Designing a minibinder against an invasion associated locus B family protein

The target was an invasion associated locus B family protein from Alphaproteobacteria, or possibly one domain of it.

Target sequence: MNHSLEPNGAFPYLGTMKTRSLFFTALAITLFVSPLAHAKDDFVGTFGKWHVQTYVEGRSKVCLMWSQPEKSKGKYKRRGDIYAYVTQRPAKKRLNEISISIGYKFKKGSALSVSIGKSKHTMFTDGDTAWNRKPLDDAKMVKAMRAGAKMTVRGTSSRGTKTTDEFSLKGFTKAYAAMNQKCGIGKKKKKS

Starting minibinder: QEVDLSKYSLKDQIEIVKNAIMILDFQKKMYEENNLEGKKEFMKLYKKYKPELQKLLKELEKQ

Folding the sequences together gives this model.
Amino acid sequence: MNHSLEPNGAFPYLGTMKTRSLFFTALAITLFVSPLAHAKDDFVGTFGKWHVQTYVEGRSKVCLMWSQPEKSKGKYKRRGDIYAYVTQRPAKKRLNEISISIGYKFKKGSALSVSIGKSKHTMFTDGDTAWNRKPLDDAKMVKAMRAGAKMTVRGTSSRGTKTTDEFSLKGFTKAYAAMNQKCGIGKKKKKS
Amino acid sequence: QEVDLSKYSLKDQIEIVKNAIMILDFQKKMYEENNLEGKKEFMKLYKKYKPELQKLLKELEKQ
């Protein structure tokens, strides 16, 4: 039992998690930023089951929203953290990128099956992550997620274990609006 | 930069730590997917801080 979790006391190993600000090339800047400092300074809000975060990638602002499953099925002793992400990279014109980190290495050549109400989506897999192939597929899936209540994903691990994970979509639309506001997406420029 | 968690409510402390864990996992994914320079240095930080954050989260959630 560790008293370092008292509200007024710093947790000792948090005090050793120092990140120094250094002048870097764009690719190196994130190496030395404390994860806690990032979480505090870049957090936008929680909307139902969805969390909105900003992030700096190189010199460009990135906005993302994320959630974790409410229910998970499958026989695993050690499974990594499971995330659903929607990421906006407006400086690179890469919008609505959906990815699912499944917490295991996918079976090579397998797909992740996604159900949102009556809507069906098939995502390709590489390593522990699934993506859509085209921006139009991302846009269709975001539209389904904004209209739906739950998202169910079904995958197969490299060891043959089949899993089912259910994400709540409660708060998705509000999170999506907040994320887009932070990245200036959907705004019309006034004037000339 | 150090974050002083004692300034936040328990609910906010839990959210801050969850977000920190998510950011580490997101950054790991970016380094792996893009084969970015500095991946080895990042993985040293990841291996050091992720277990510490997970332990802290468990302790906070017991309160």

All structures here were predicted, and every verdict on binding was computed from their interfaces rather than measured.

Round 1. The starting design served as the reference, the best design so far. V3I lengthened a valine in the binder's opening loop that lay against target Leu36 and Ala37. Computed binding was essentially unchanged, and the substitution was dropped. Ile3 only grazed target Ile29 and Val33, and the binder shifted, losing contacts with target His38 and Pro35. This loop apparently allowed more than one arrangement.

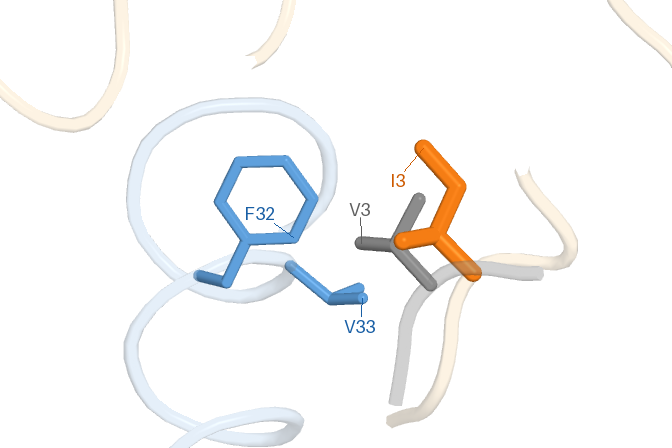
V3I near target Phe32 and Val33, with the old side chain gray, the new one orange and the target's residues blue. In every panel, a dashed line is a polar contact in that particular model; a bond that most other predictions lack is treated as absent in the text.

Round 2. M22K replaced a methionine in the binder's first helix that nestled among target Gln53, Leu64, Trp66, Tyr83 and Tyr85. The variant scored below the reference. The binder adopted a different pose, with Lys22 just brushing target Trp66 and Gln68. Burying a charge is costly, which probably made lysine a poor match for this largely aromatic patch.

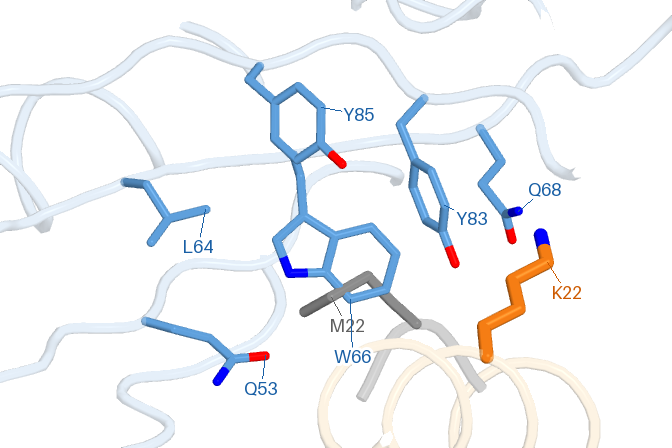
M22K with target Gln53, Leu64, Trp66, Gln68, Tyr83 and Tyr85.

Round 3. N19F and L24A were made together in the first helix, where Asn19 touched target Ala39 and Phe43, and Leu24 touched target Pro35. Computed binding went down. The complex could not be modelled reliably, leaving the new contacts unknown. Crowding by the ring or loss of the leucine's nonpolar surface could have been responsible.

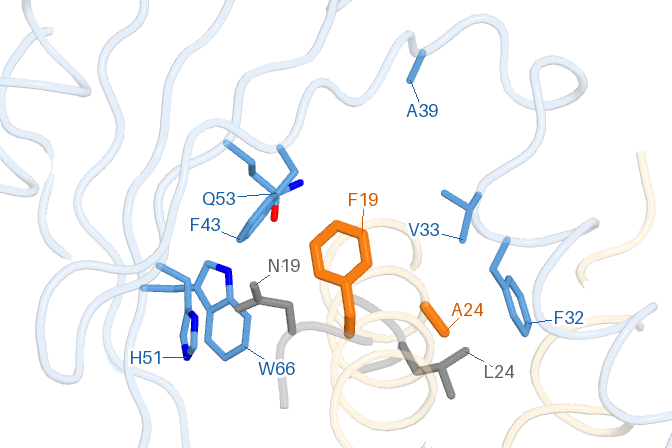
N19F and L24A, with target residues including Phe32, Ala39, Phe43 and Trp66.

Round 4. I21V and E52A shortened one side chain in each binder helix. Ile21 had only glancing contact with target Asp81 and Tyr83, and Glu52 had no lasting partner on the target. The modelled interaction got much weaker, and no dependable pose emerged. Such marginal contacts did not explain so large a loss.

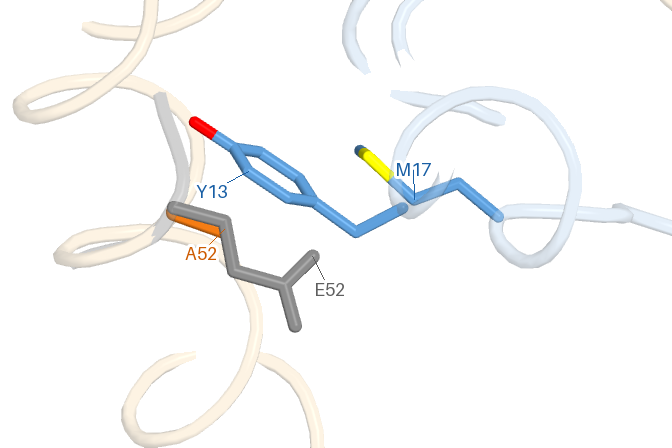
E52A with target Tyr13 and Met17.

Round 5. L60I exchanged leucine for its isomer near the end of the binder's second helix, where it made no consistent contact with the target. The variant scored level with the reference and was not kept. The pose moved, but Ile60 also stayed clear of the target, which probably explained the indifference.

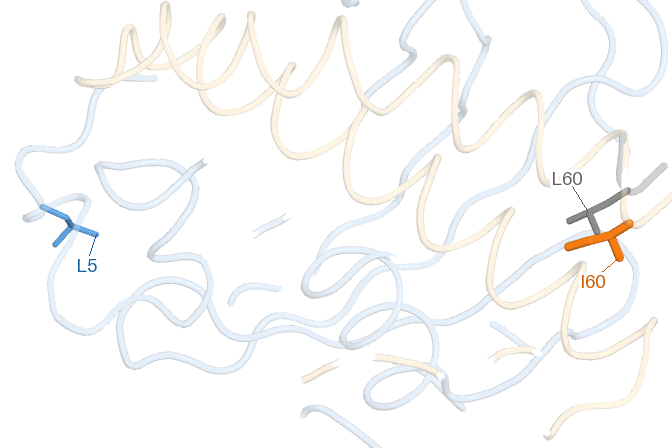
L60I with target Leu5.

Round 6. F26M came with E59A. In the first helix, Phe26 rested against Tyr55, Leu64 and Tyr85 on the target's strands, while Glu59 had no regular target contact. The modelled interaction got weaker. Met26 reached only Tyr55, Ala59 found no partner, and the shifted binder lost contacts with target Pro35, Leu36 and Ala39. A flexible chain probably filled this site less well than a flat ring, though E59A could have contributed.

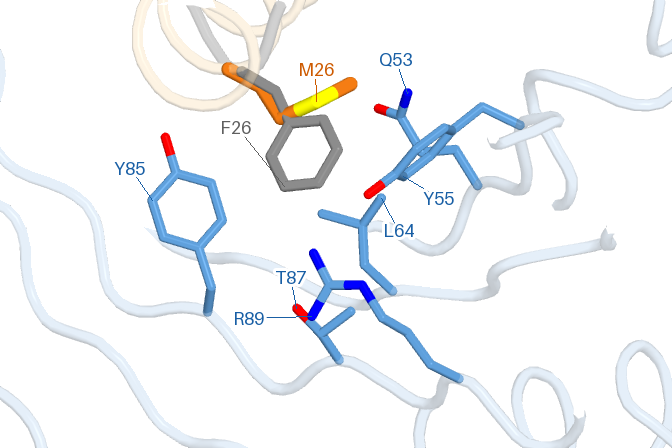
F26M with target residues including Tyr55, Leu64 and Tyr85.

Round 7. D25M replaced a first-helix aspartate that leaned on target Tyr83 and hydrogen-bonded to it, while sitting near the like-charged target Asp81. Computed binding went down sharply, and the binder could not be placed with confidence. Methionine removed a possible repulsion but could not match a carboxylate as a hydrogen-bond acceptor, so the bond may have mattered more than the charge conflict.

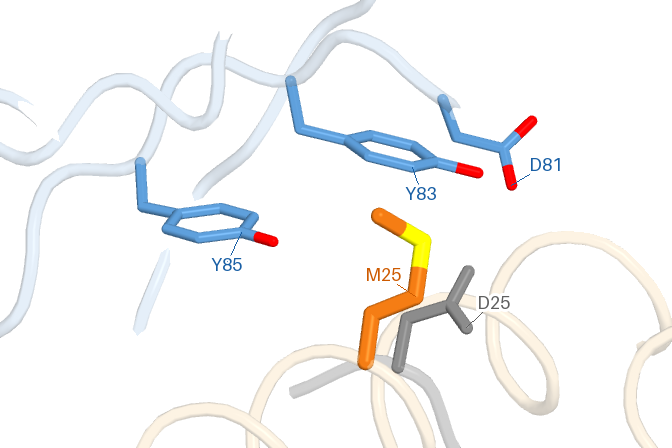
D25M with target Asp81, Tyr83 and Tyr85.

Round 8. N19K was paired with G38A. Binder Asn19 touched target Ala39 and Phe43, whereas Gly38, in a binder loop, had no stable target contact. The pair scored below the reference. In a shifted pose, Lys19 lay against target Phe43 and Trp66, and Ala38 gained no partner. Lysine may have suited these rings less than a compact, neutral amide, or the loop may have needed glycine's flexibility.

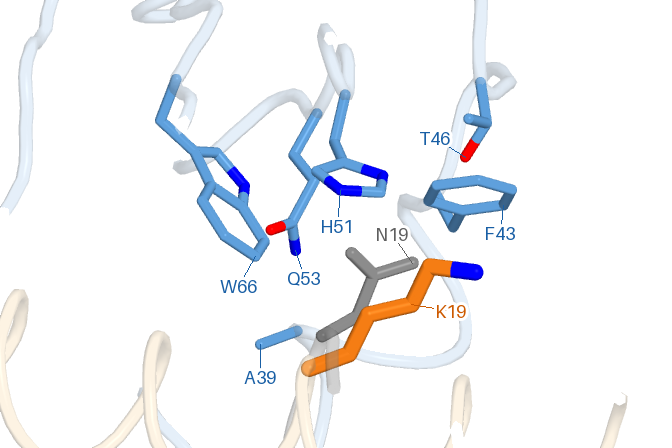
N19K with target residues including Ala39, Phe43, Gln53 and Trp66.

Round 9. M22R and F26K put positive charges on neighbouring turns of the first helix. Met22 and Phe26 had together covered target Gln53, Tyr55, Leu64, Trp66, Tyr83 and Tyr85. The modelled interaction became far weaker, with no trustworthy pose to inspect. As in round 2, charge seemed unwelcome on this surface, although the two effects could not be separated.

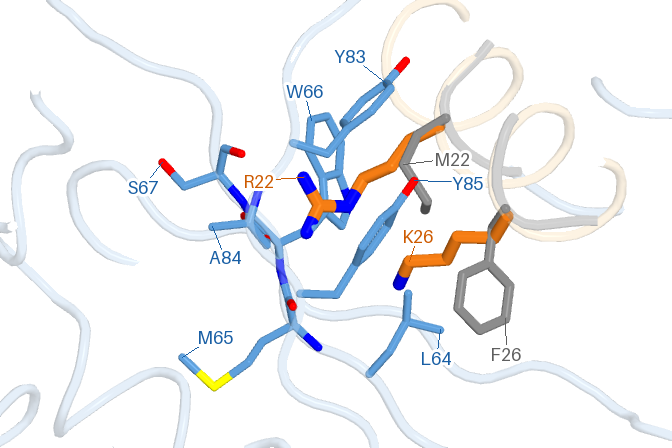
M22R and F26K with target residues including Leu64, Trp66, Tyr83 and Tyr85.

Round 10. I23L and Q27F changed the first helix where Ile23 met target His38 and Gln53, and Gln27 met target Tyr55. Computed binding went up, and the variant became the reference. With a shift in pose, Leu23 kept both partners and added target Ala39, while Phe27 lay against Tyr55. A ring may have offered that tyrosine a better surface than an amide did, and leucine generally suits helices better than isoleucine, but neither substitution was tested alone.

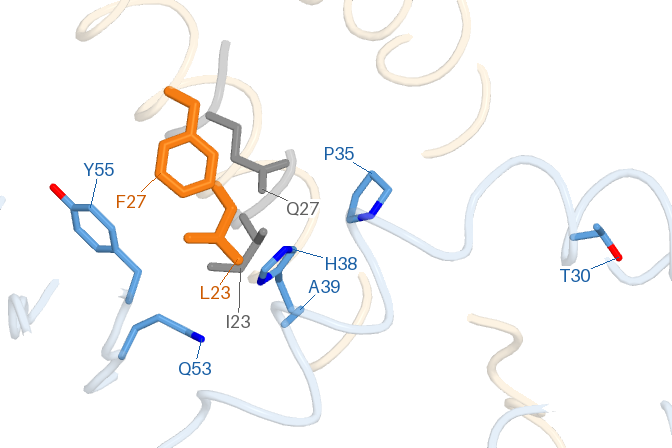
I23L and Q27F with target residues including His38, Ala39, Gln53 and Tyr55.

Round 11. D25L put a branched, nonpolar side chain in place of the binder aspartate, which still hydrogen-bonded to target Tyr83 beside target Asp81. The design scored far below the new reference, and its placement was uncertain. Leucine, like methionine, lacked a carboxylate, which again suggested that the bond to Tyr83 helped seat the helix.

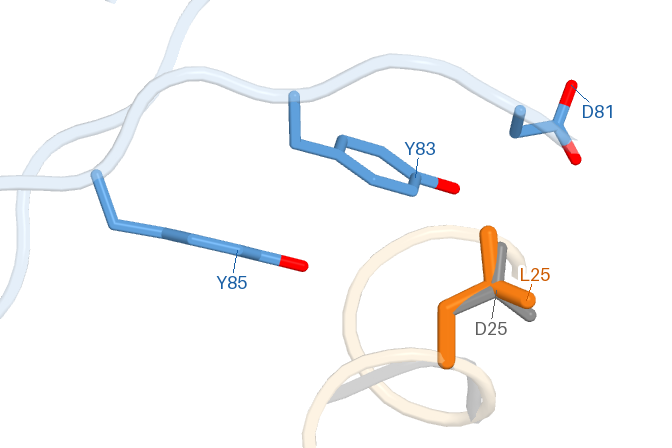
D25L with target Asp81, Tyr83 and Tyr85.

Round 12. E2K and F26K introduced lysines at binder Glu2, which had no persistent target contact, and Phe26, which touched target Tyr55, Leu64 and Tyr85. Computed binding fell steeply. Lys2 remained unengaged, while Lys26 kept only Tyr55 and came close to the positive target Arg89. The shifted binder gained a hydrogen bond from Asn19 to target Gln53, but losing the ring and adding repulsion probably outweighed it.

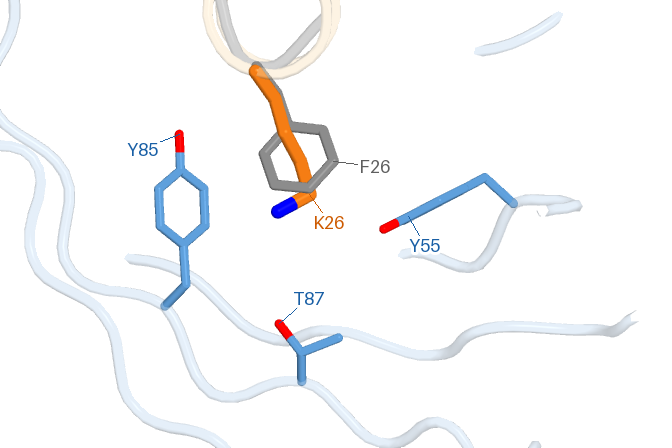
F26K with target Tyr55, Tyr85 and Thr87.

Round 13. A20L enlarged a first-helix alanine that sat against target Pro35 and Leu36. The modelled interaction held about steady, and the reference stayed. Leu20 met target Ala26 instead, and in the altered pose binder Leu5, Tyr49 and Leu53 reached target Thr19, Thr25 and Leu22, respectively. The extra bulk seemed to trade one set of contacts for another of similar worth.

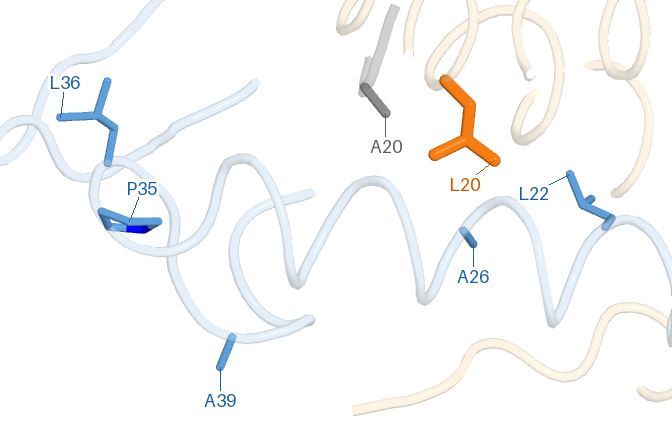
A20L with target Leu22, Ala26, Pro35, Leu36 and Ala39.

Round 14. K29M removed the charge from a long first-helix side chain that, in the reference, touched only target Thr129. This variant scored above the reference and replaced it. As the pose adjusted, Met29 kept Thr129 and also reached target Tyr85, Ser99 and Trp131. Methionine has much of lysine's reach without its need for water, which probably let it settle against these strand residues. Here the gain belonged to a single substitution.

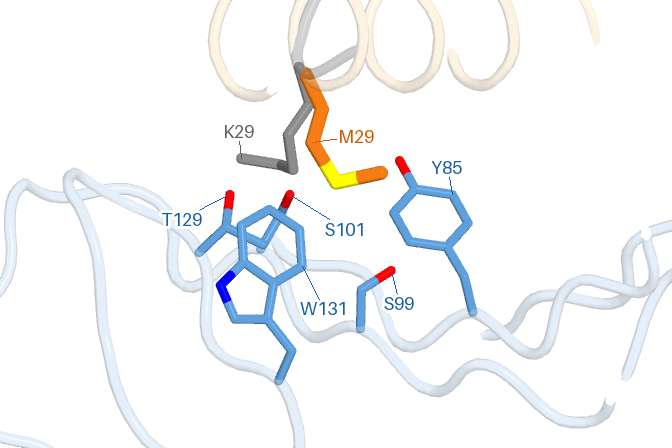
K29M with target Tyr85, Ser99, Ser101, Thr129 and Trp131.

Round 15. E15Y was combined with D25L. Binder Glu15 touched target Phe43 and hydrogen-bonded to target Thr46, while Asp25 bonded to target Tyr83. The modelled interaction weakened greatly, and the prediction gave no reliable arrangement. D25L alone had already caused a large drop, so the round said little about tyrosine at position 15.

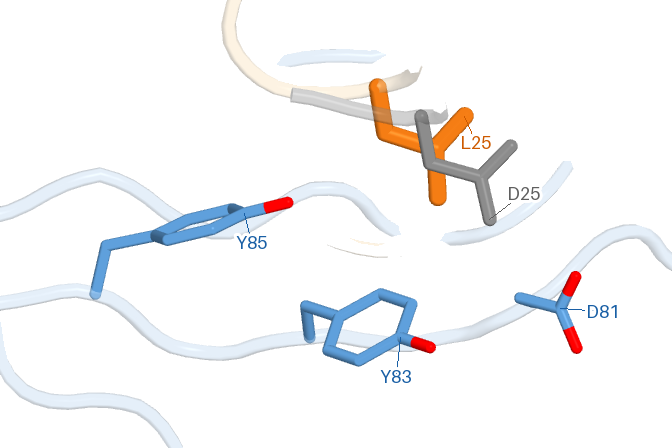
D25L, shown with target Asp81, Tyr83 and Tyr85.

Round 16. M22L substituted one nonpolar residue for another where binder Met22 contacted target Gln53, Leu64, Trp66, Tyr83 and Tyr85. Computed binding went down by a wide margin. Leu22 retained the aromatic partners but lost Gln53 and Leu64, and the displaced binder gave up contacts with target Leu36, Ala37 and Ala39. Being nonpolar was evidently not enough: leucine's branched shape may have fitted poorly where methionine could bend.

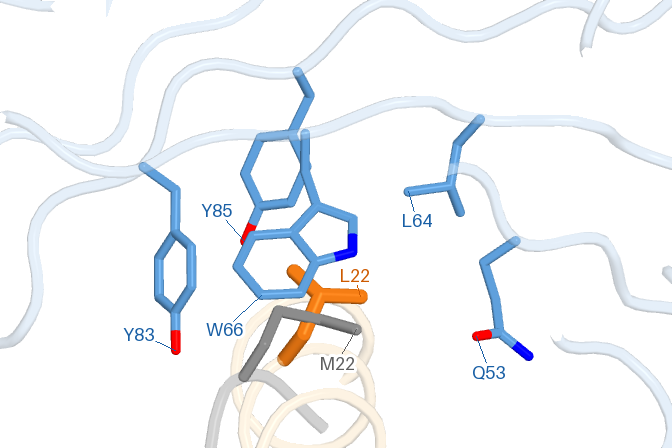
M22L with target Gln53, Leu64, Trp66, Tyr83 and Tyr85.

Round 17. M22S put a small polar residue at the same site, and F27Q restored the original glutamine where binder Phe27 now touched target Leu27, Leu31 and Tyr55. The result scored well below the reference, by a large margin, and yielded no credible pose. Both substitutions traded nonpolar surface for polar groups, a plausible cause that could not be assigned to either one.

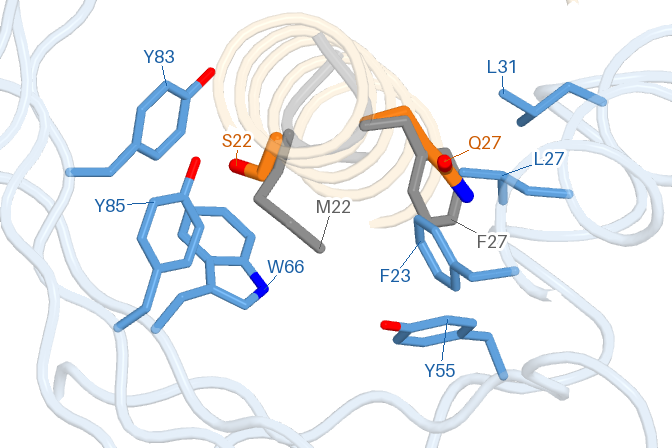
M22S and F27Q with target residues including Leu27, Leu31, Tyr55, Trp66 and Tyr85.

Round 18. M22A and F26Y shrank the binder methionine lying among target Gln53, Leu64, Trp66, Tyr83 and Tyr85, and added a hydroxyl to the ring touching target Tyr55, Leu64 and Tyr85. The modelled interaction got stronger, and both substitutions were kept. Ala22 still touched Trp66 and Tyr83. Tyr26 retained the ring's partners, added target Thr87 and hydrogen-bonded to target Arg89, and both new residues made hydrogen bonds involving backbone with Tyr85. In the shifted pose, binder Glu15 bonded to target His51, Lys18 met target Trp66 and Asn19 bonded to target Gln53, though some contacts with target Ala39 and Gln53 were lost. Alanine may have let the helix sit closer while tyrosine secured it, but their contributions were not isolated.

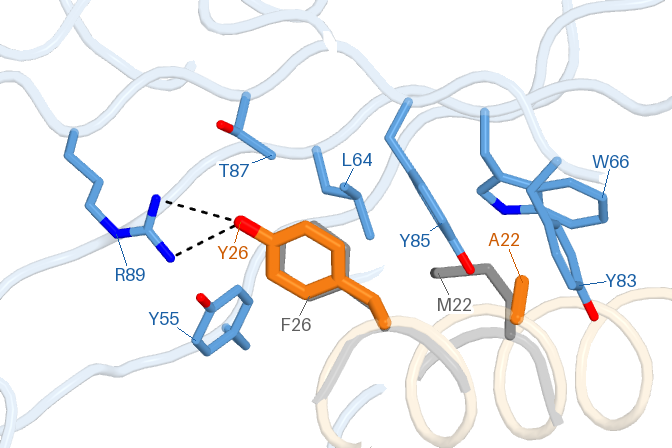
M22A and F26Y with target Tyr55, Leu64, Trp66, Tyr83, Tyr85, Thr87 and Arg89.

The round 18 design was the best overall. Carrying M22A, I23L, F26Y, Q27F and K29M, it scored far above the starting design, and its interface was predicted with confidence.

Final minibinder: QEVDLSKYSLKDQIEIVKNAIALLDYFKMMYEENNLEGKKEFMKLYKKYKPELQKLLKELEKQ

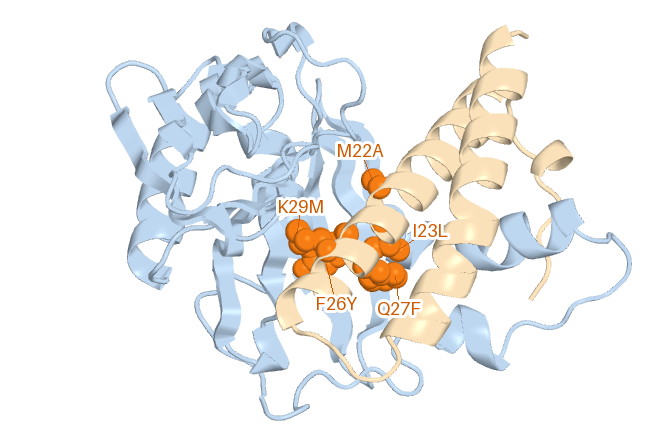
The whole final complex, with the target pale blue, the binder pale orange and side chains that differ from the start as orange spheres.

The predictions favored a binder whose first helix lay across the target's aromatic strand residues Tyr55, Trp66, Tyr83 and Tyr85. At the centre, they favored aspartate at binder position 25 to bond with Tyr83, and an aromatic ring at 26, with tyrosine also reaching Arg89. Position 22 suited methionine, or alanine when paired with Tyr26. Leu23 and Phe27, tested as a pair, ended up against Tyr55, and an uncharged methionine at 29 covered target Tyr85, Ser99 and Thr129. Around this core, the final model used binder Glu15 to bond with target Thr46 and His51, Asn19 with target Gln53 and Trp66, and Lys50 for a salt bridge to target Asp81.

The predictions argued against lysine or leucine at binder position 22, and against methionine or leucine at 25, despite the nearby negative charge. With less certainty, because these came in pairs, they disfavored arginine or serine at 22, losing the ring at 26, and phenylalanine or lysine at 19. The substitutions tried at 3, 20 and 60 made little difference to computed binding.